# Side-chain swaps in an antibody Fv modelled against a TusA-related sulfurtransferase

Target, a bacterial TusA-related sulfurtransferase: MSEVLEFDEQVDITDKVCPLTFVTAKVAIEELDDGQVLAIRMNDGEPVQNVPRSFKEDGHKILKLNDNEDGTYTLFVRKVEE

Starting Fv, heavy chain (HC) and light chain (LC): VH: QVQLKESGPGLVQPSQTLSLTCTVSGFSLTSNSVNWVRQATGRGLEWMGGVSKGGITLYNSALKSRLTITRDTSKSQVFLKMHSLQSEDTATYYCARPLKQGKYVTQLLDAWGQGTTVTVSS VL: DIQMTQSPASLSASLGETVTIECRASEDIDDDLAWYQQKPGKSPQLLIYNADELETGVPSRFSGSGSGTQYSLKINSLQSEDVASYFCQHDDFDTATFGGGTKLELK

The two are predicted to dock like this:
């Protein structure tokens, strides 16, 4: 029953390549209020390694990473403004 | 049957590079990730890092500067290289597979190799 | 950085007793906690995940509980094969952090 987290906004970066992957996701989370959750769909590979790390470095809270079982993943990030 | 087996040198000298091999059977590296965990004698477990089914590596930040994990999916092998060994790197090294997934990516380790002991001494 | 603090570091108990091992996280980990058993000379084995879910094949005398920052492993009716070291683990998708371990011995 805890398979899918609720989220407030979503973005799909599977059509992007570095550095547009993180830049697109960062623009999306900047539009959220503190405590809101962004869901980010991304391709396997570089984005799965780098996007979560970059959000941690910006001080946001990484909640979960879902394996969508189609070569993509969905990352859930809680915005932290403070 | 799912199996993981570590192999490599038992004794190495300080400042040398450690090279370990994890050979797996009963599952595919293109469908499963593999992690490395070490345990110094009488101490706790330390997660070192791993390689995902897609080939993406993740590392413990404390070890990242000297640790490289690679794999050969056709040979069912995962490799660990760690440079600049010191005496505190003396440990038993395990490779292990994360728990078979629901949706969430986890580092819950449900299958472990038997471990290989590495001693770093001059 | 999430730190996991385990207590006690060692524990002696008699057959048939109930023992409890504690694990404290430095911040709320939302039940993302596992317990491992490591018998002498053997590899660790997963006992419990998601704080209270038993892995297949684990005897029902083992149970997990807790929430937030405080978690416990309980062993009812201790048996001789339960002599082992026990480790808690916070699981994150890109890292894992283990507690320092609890060595359980028979009196």
């Amino acid at each position: 029953m805890s398979e899918v987290l609720e989220f407030d906004e979503q973005v799909d970066i599977t059509d992007k390549v570095c550095p547009l992957t993180f830049v697109t996701a960062k623009v999306a989370i900047e539009e959220l209020d503190d405590g809101q959750v962004l869901a980010i769909r991304m391709n396997d590979g570089e984005p799965v390694q780098n996007v979560p790390r970059s959000f941690k470095e910006d001080g946001h809270k990484i909640l979960k990473l879902n394996d969508n079982e189609d070569g993509t993943y969905t990352l859930f990030v809680r915005k932290v403004e403070e | 049957q799912v199996q993981l087996k570590e192999s490599g040198p038992g004794l190495v000298q300080p400042s040398q590079t450690l090279s370990l091999t994890c050979t797996v059977s009963g599952f595919s590296l293109t469908s499963n990730s593999v992690n490395w965990v070490r345990q110094a004698t009488g101490r706790g477990l330390e997660w070192m890092g791993g390689v995902s089914k897609g080939g993406i590596t993740l590392y413990n930040s404390a070890l990242k500067s000297r640790l490289t994990i690679t794999r050969d999916t056709s040979k069912s092998q995962v490799f660990l290289k760690m440079h600049s060994l010191q005496s505190e790197d003396t440990a038993t090294y395990y490779c292990a597979r994360p728990l078979k997934q629901g949706k969430y990516v986890t580092q819950l380790l449900d299958a472990w190799g038997q471990g290989t002991t590495v001693t770093v001494s001059s | 950085d999430i730190q996991m603090t385990q207590s006690p570091a060692s524990l002696s108990a008699s057959l048939g007793e109930t023992v409890t091992i504690e694990c404290r996280a430095s911040e709320d980990i939302d039940d993302d906690l596992a317990w491992y058993q490591q018998k002498p000379g053997k590899s660790p084995q997963l006992l419990i995940y998601n704080a209270d879910e038993l892995e297949t094949g684990v005897p029902s005398r083992f149970s997990g509980s807790g929430s937030g920052t405080q978690y416990s492993l309980k062993i009812n009716s201790l048996q001789s094969e339960d002599v082992a070291s026990y480790f808690c683990q916070h699981d994150d998708f890109d890292t894992a952090t283990f507690g320092g371990g609890t060595k359980l011995e028979l009196k």

The site spans a helix bearing target Gln49, Pro52 and Lys56, a strand running through Ile62, Lys64, Leu65 and Asp67, and nearby Gly45 and Tyr73. All structures and binding outcomes here are computational estimates, and none has been measured.

Antibody residues are labelled HC or LC and numbered sequentially along each chain; unlabelled residues belong to the target. Each mutant is built from and compared with the template, the best design at that point.

## 1. HC Val105 to tryptophan

This mutant has tryptophan in place of HC Val105, a CDR-H3 residue that packs against Leu65 and Tyr73 and forms a backbone-to-backbone hydrogen bond with Leu65. The swap is flagged as probably far looser than the template. No reliable bound arrangement emerges. With the two backbones so close, there is likely too little room for an indole ring.

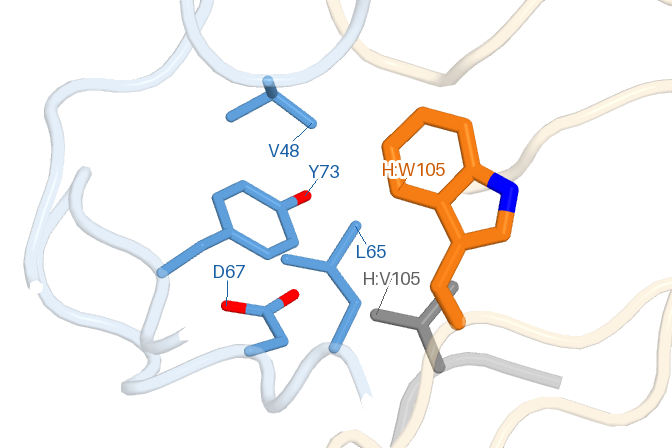
Tryptophan in place of HC Val105 near Leu65 and Tyr73, with the old side chain gray, the new one orange and target residues blue. In every panel, a dashed line is a polar contact in that particular model; the discussion ignores those that don't recur across predictions.

## 2. LC Phe93 to serine

Serine stands in place of LC Phe93, whose ring extends from CDR-L3 onto Pro52, Ile62, Leu65 and Leu75. For this swap, the model expects binding to fall sharply. The complex cannot be placed with confidence, plausibly because a small polar side chain leaves this hydrophobic patch uncovered.

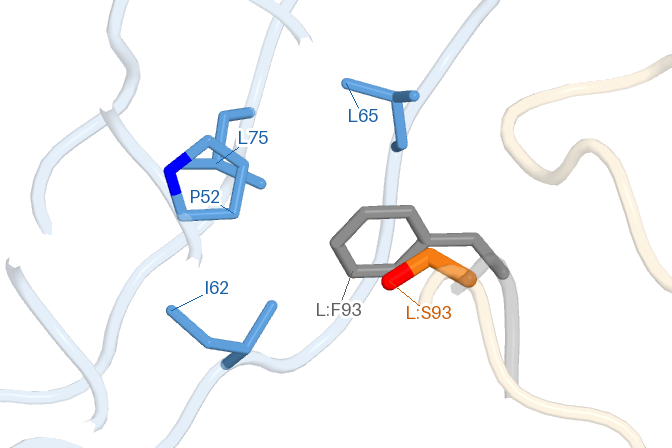
Serine in place of LC Phe93, overlaid on the template's pose, with Pro52, Ile62, Leu65 and Leu75.

## 3. HC Ile56 to proline

Proline is put in place of HC Ile56, which lies in CDR-H2 against Gly45 and Gln49. In this mutant, predicted recognition of the target is intact.

The proline rests on Asp44 and Gly45. HC Ser52 gains a hydrogen bond to Asp44 and HC Leu58 meets Gln49, while HC Thr57 loses its backbone hydrogen bond to Gln49. These gains and losses appear to cancel, and the template is kept.

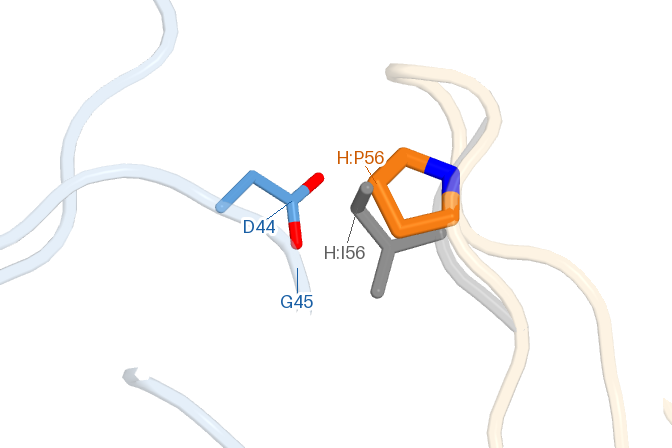
Proline in place of HC Ile56 beside Asp44 and Gly45, with the old binder overlaid on the new pose.

## 4. HC Ser52 to aspartate, HC Val105 to lysine, LC Asp94 to proline

This mutant carries aspartate in place of HC Ser52, lysine in place of HC Val105 and proline in place of LC Asp94. The serine has no stable target contact, the valine sits on Leu65 and Tyr73, and LC Asp94 forms a salt bridge with Lys56. All told, the mutant is predicted to bind much more weakly.

Its docking is uncertain. A charge on a hydrophobic surface and the removal of a salt bridge are both plausible causes, but the swaps cannot be separated.

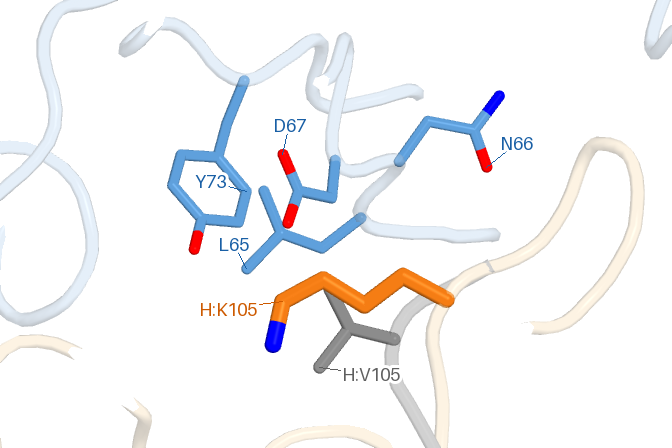
Lysine in place of HC Val105, with Leu65, Asn66, Asp67 and Tyr73.

## 5. HC Val105 to glycine

Glycine in place of HC Val105 removes the side chain that touches Leu65 and Tyr73. Engineered into the template, the swap greatly loosens predicted binding, and no dependable pose remains. Glycine can still form backbone hydrogen bonds, so the likely losses are hydrophobic packing and the stiffness that a branched residue lends the loop.

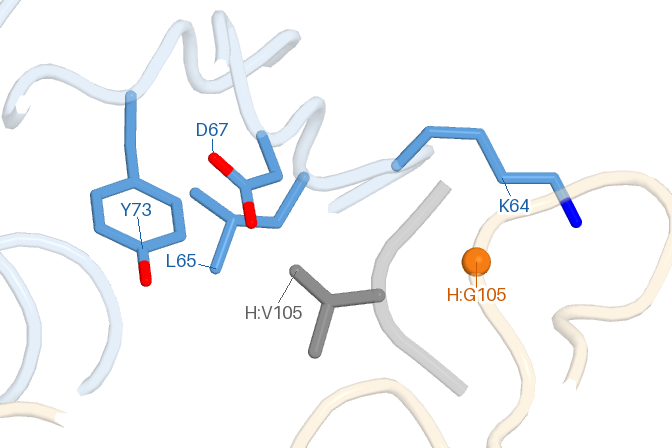
Glycine in place of HC Val105, overlaid on the template's pose, with Lys64, Leu65, Asp67 and Tyr73.

## 6. HC Ile56 to tyrosine, LC Glu27 to glycine, LC Asp94 to alanine

Here tyrosine is in place of HC Ile56, glycine in place of LC Glu27 and alanine in place of LC Asp94. The isoleucine touches Gly45 and Gln49, the glutamate has no lasting contact, and the aspartate pairs with Lys56. The combination is flagged as probably indistinguishable from the template, which stays.

The tyrosine lies against Asp44 and Gly45, while neither small residue engages the target. LC Asp1 takes over the salt bridge to Lys56, which may offset the missing carboxylate.

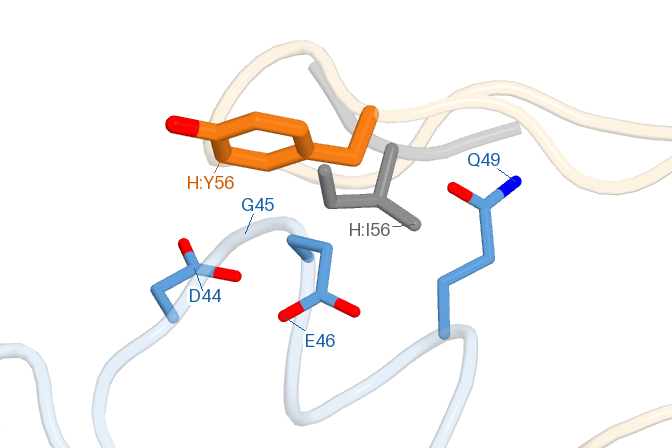
Tyrosine in place of HC Ile56, with Asp44, Gly45, Glu46 and Gln49.

## 7. LC Asp94 to glycine

The only swap is glycine in place of LC Asp94, the CDR-L3 partner of Lys56. The model expects binding to drop steeply and offers no trustworthy complex. Because the alanine-containing mutant holds up, the missing charge may be only part of the cause. Glycine could also make the loop too mobile next to LC Phe93.

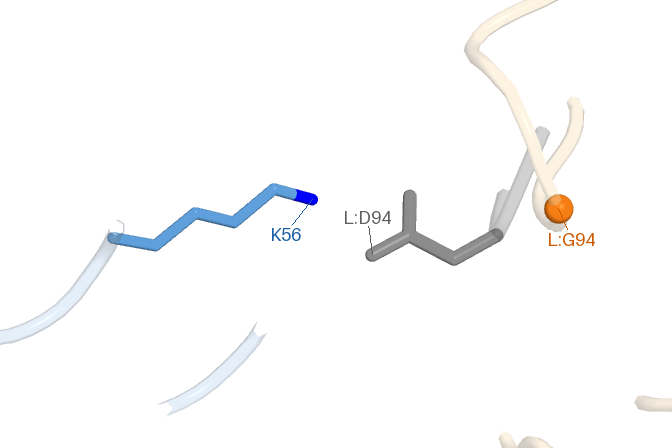
Glycine in place of LC Asp94 near Lys56, overlaid on the template's pose.

## 8. LC Phe93 to aspartate

Aspartate in place of LC Phe93 puts a carboxylate where the ring meets Pro52, Ile62, Leu65 and Leu75. Predicted recognition of the target is far poorer, with no well-defined binding mode. Like serine, aspartate probably cannot cover the patch, and burying its charge would add the cost of shedding water.

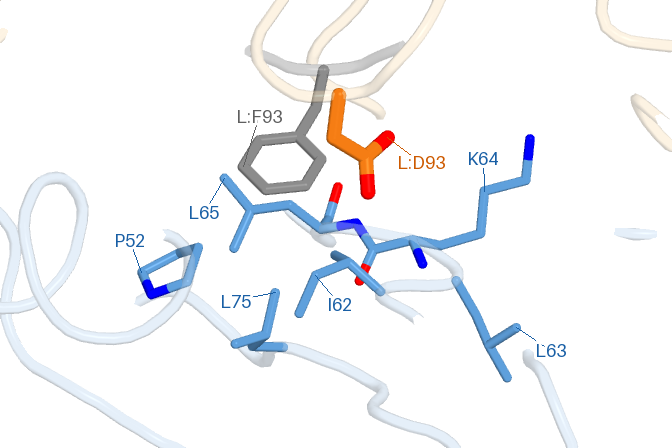
Aspartate in place of LC Phe93, overlaid on the template's pose, with Pro52, Ile62, Leu65 and Leu75.

## 9. HC Tyr104 to asparagine, LC Asp32 to histidine, LC Asp94 to glutamate

This mutant has asparagine in place of HC Tyr104, histidine in place of LC Asp32 and glutamate in place of LC Asp94. The tyrosine packs against Lys64 and Asn66 and hydrogen-bonds to the Glu3 backbone; the aspartates pair with Lys64 and Lys56, respectively. All told, the mutant is predicted to bind about as well as the template, which is retained.

The Fv shifts on the target. The asparagine only grazes Lys64, Leu65 and Asn66, and the histidine brushes Leu63, but the glutamate keeps the Lys56 bridge. New packing of HC Leu58 on Gln49 and HC Val105 on Asp67 may make up the difference.

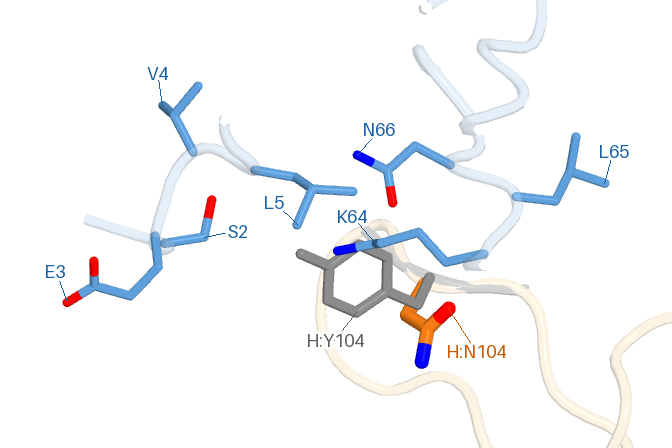
Asparagine in place of HC Tyr104, with Glu3, Lys64, Leu65 and Asn66.

## 10. HC Tyr104 to glutamate

Glutamate is introduced in place of HC Tyr104, the CDR-H3 residue touching Glu3, Lys64 and Asn66. Engineered into the template, the swap tightens predicted binding, and this mutant becomes the template.

The glutamate lies against Lys64 without a stable salt bridge, and LC Asp32 loses its own bridge to that lysine. The contacts do not explain the gain, although a slimmer polar side chain may sit more easily along the strand.

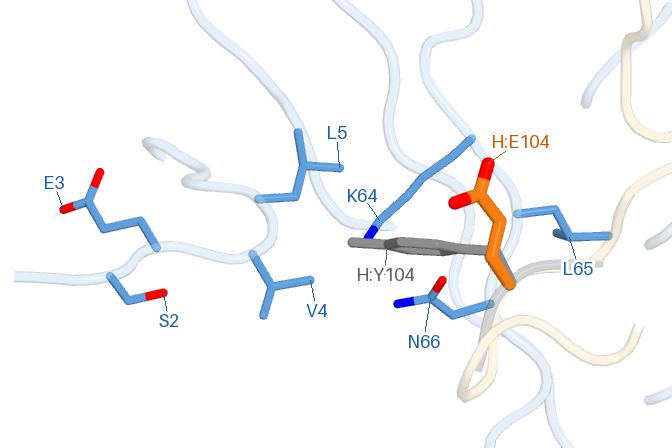
Glutamate in place of HC Tyr104, with Glu3, Lys64, Leu65 and Asn66.

## 11. HC Val105 to arginine

Arginine goes in place of HC Val105, at the contact with Leu65 and Tyr73. The swap is flagged as probably much looser than the template, and the model settles on no convincing pose. Despite the nearby acidic Asp67, a long charged side chain seems ill suited to this close, largely nonpolar contact.

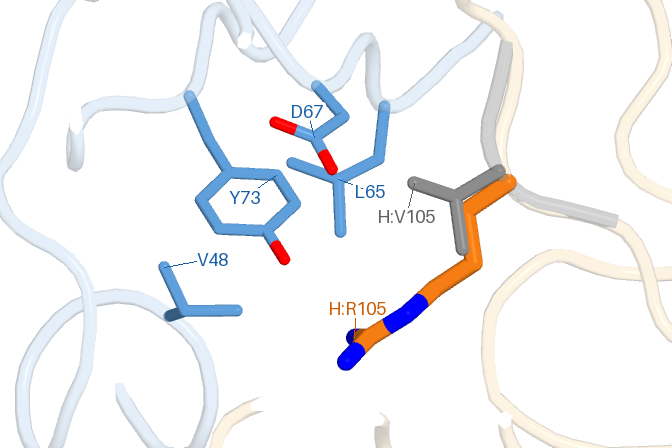
Arginine in place of HC Val105, with Val48, Leu65, Asp67 and Tyr73.

## 12. LC Asp28 and Asp30 to glutamate, LC Asp92 to tryptophan

Glutamates stand in place of LC Asp28 and LC Asp30, and tryptophan in place of LC Asp92. The first aspartate lightly touches Lys61, the second has no regular partner, and the third skims Lys56. For this set, the model expects binding to fall, and the template is unchanged.

LC Glu28 remains marginal, but LC Glu30 forms a salt bridge with Arg78, LC Trp92 packs against Ile62, and HC Glu104 now bridges to Lys64. These added contacts do not account for the decline, and no single swap can be blamed.

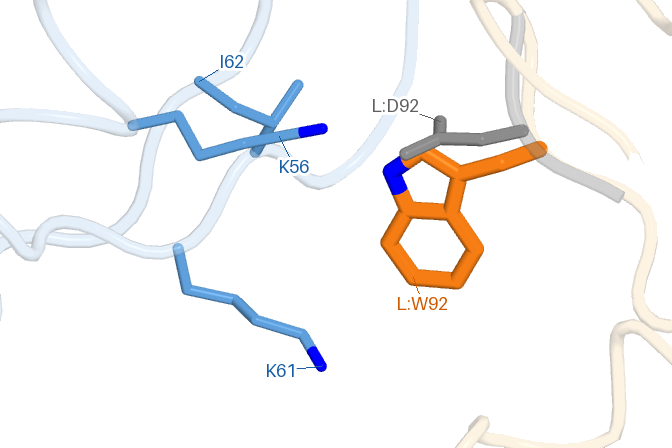
Tryptophan in place of LC Asp92, with Lys56, Lys61 and Ile62.

## 13. HC Glu104 to glutamine

Glutamine in place of HC Glu104 keeps the shape but removes the charge of the side chain lying on Lys64. In this mutant, predicted recognition is preserved, and the template keeps its glutamate. Glutamine packs against Lys64 too, suggesting that the position depends more on side-chain shape than on charge pairing.

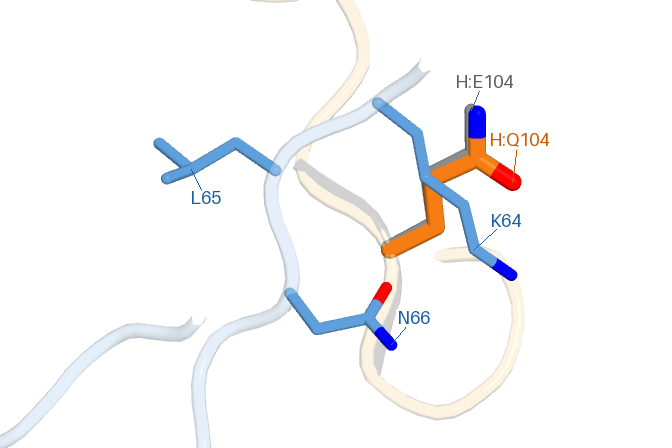
Glutamine in place of HC Glu104, with Lys64, Leu65 and Asn66.

## 14. HC Glu104 to glycine

This mutant has glycine in place of HC Glu104, the residue resting on Lys64. All told, it is predicted to bind far more weakly, and its placement is unreliable. Asparagine is tolerated here with little contact, albeit alongside other swaps, so lost packing may not be the whole cause. Glycine may also unsettle the backbone between HC Lys103 and HC Val105, which both hydrogen-bond to the target strand.

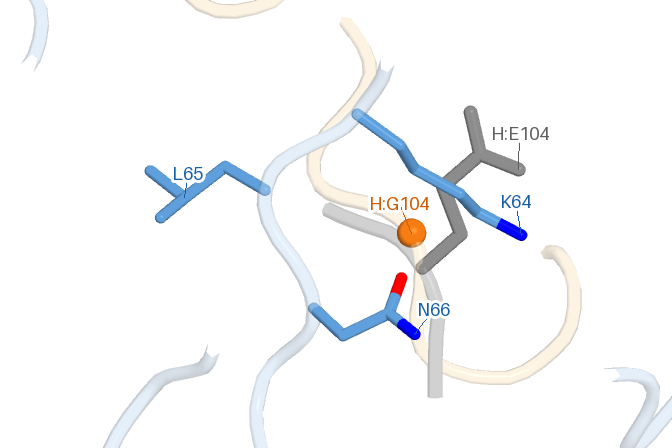
Glycine in place of HC Glu104, with Lys64, Leu65 and Asn66.

## 15. HC Val105 to isoleucine, LC Asp52 to asparagine, LC Phe93 to tyrosine

The swaps are isoleucine in place of HC Val105, asparagine in place of LC Asp52 and tyrosine in place of LC Phe93. The valine contacts Leu65 and Tyr73, the CDR-L2 aspartate has no consistent contact, and the phenylalanine covers Pro52, Ile62, Leu65 and Leu75. Engineered into the template, the three tighten predicted binding and are carried forward.

HC Ile105 keeps the valine's backbone bond and packing while also reaching Asp67. LC Tyr93 retains Pro52, Ile62 and Leu65 but not Leu75, and LC Asn52 stays unengaged. Slightly larger side chains of the same character may fit better, though no swap is tested alone.

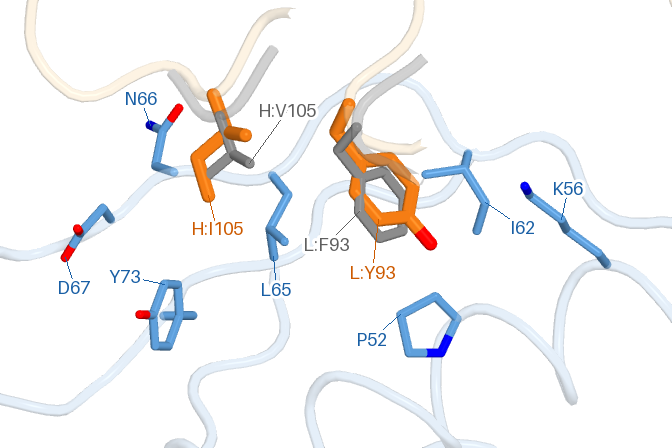
Tyrosine in place of LC Phe93 and isoleucine in place of HC Val105, with Pro52, Ile62, Leu65, Asp67 and Tyr73.

## 16. HC Ile56 to proline

Proline in place of HC Ile56, which contacts Gly45 and Gln49, is now tested on the updated template. The swap is flagged as probably far tighter, and the mutant becomes the template.

The proline packs against Leu65, and the backbone of neighbouring HC Gly55 gains hydrogen bonds to Asp44, Gln49 and Tyr73. HC Lys53 gives up its salt bridge with Asp67. Proline likely holds CDR-H2 in a shape that presents its backbone to the target. The same swap is neutral in mutant 3, so the benefit appears to depend on one or more of the swaps adopted since.

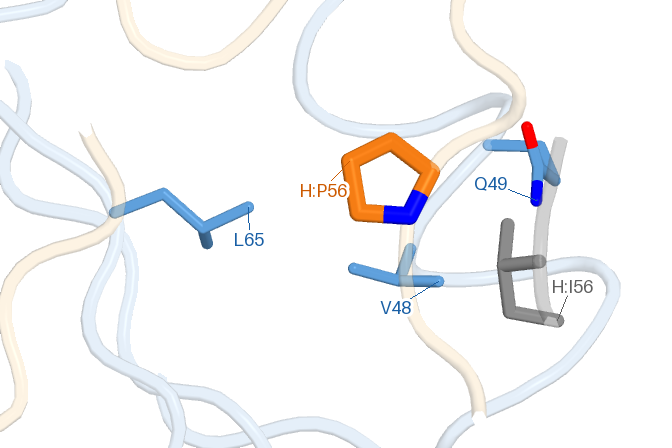
Proline in place of HC Ile56 near Val48, Gln49 and Leu65, with the old binder overlaid on the new pose.

## 17. HC Gly54 to lysine, LC Asp32 to proline, LC Asp94 to threonine

This mutant has lysine in place of HC Gly54, proline in place of LC Asp32 and threonine in place of LC Asp94. The glycine just reaches Asp44 and Tyr73, LC Asp32 no longer has a steady partner, and LC Asp94 pairs with Lys56. The model expects binding to fall a long way and finds no credible pose.

Lysine may crowd the CDR-H2 turn, proline may distort CDR-L1, and threonine cannot form the salt bridge. Their separate effects are unknown.

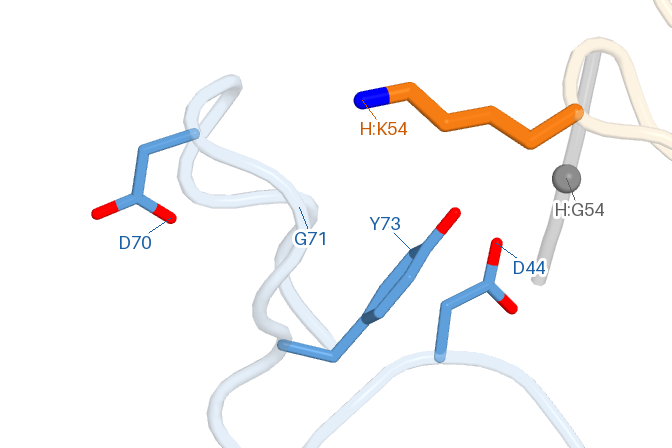
Lysine in place of HC Gly54, with Asp44, Asp70, Gly71 and Tyr73.

## The best design and the target's preferences

The best design is mutant 16: VH: QVQLKESGPGLVQPSQTLSLTCTVSGFSLTSNSVNWVRQATGRGLEWMGGVSKGGPTLYNSALKSRLTITRDTSKSQVFLKMHSLQSEDTATYYCARPLKQGKEITQLLDAWGQGTTVTVSS VL: DIQMTQSPASLSASLGETVTIECRASEDIDDDLAWYQQKPGKSPQLLIYNANELETGVPSRFSGSGSGTQYSLKINSLQSEDVASYFCQHDDYDTATFGGGTKLELK

It differs from the start by HC Pro56, HC Glu104, HC Ile105, LC Asn52 and LC Tyr93. Its interface is modelled with confidence, and its predicted binding is far stronger than that of the starting Fv.

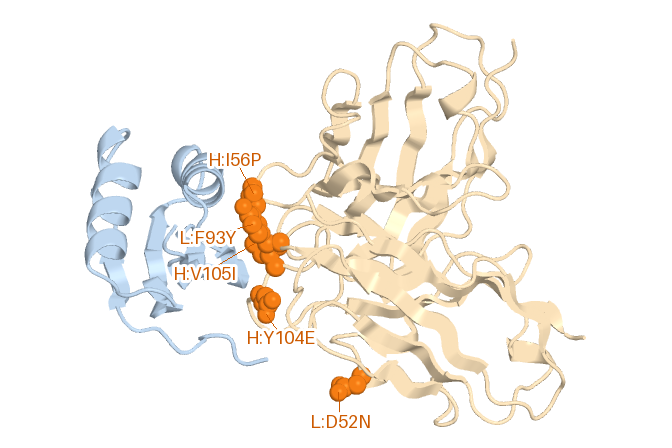
The whole final complex, with the target pale blue, the binder pale orange and the side chains that differ from the start as orange spheres.

The predictions favor a binder that surrounds Leu65 with well-fitted nonpolar groups. HC 105 suits a branched hydrophobic residue, valine or isoleucine, against Leu65 and Tyr73, and LC 93 suits an aromatic ring over Pro52, Ile62 and Leu65. Backbone hydrogen bonds from HC 103 and HC 105 secure the target strand, with glutamate or glutamine at HC 104 lying on Lys64. In this setting, proline is favored at HC 56, with HC Gly55 bonding to Asp44, Gln49 and Tyr73, and HC Thr57 to Gln49. A carboxylate facing Lys56, usually from LC 94, is a recurring feature.

The predictions disfavor very bulky or positively charged residues at HC 105, small polar or acidic residues at LC 93, and glycine at HC 104, HC 105 or LC 94. Extra salt bridges are an unreliable guide here, since both single swaps that improve predicted binding give one up.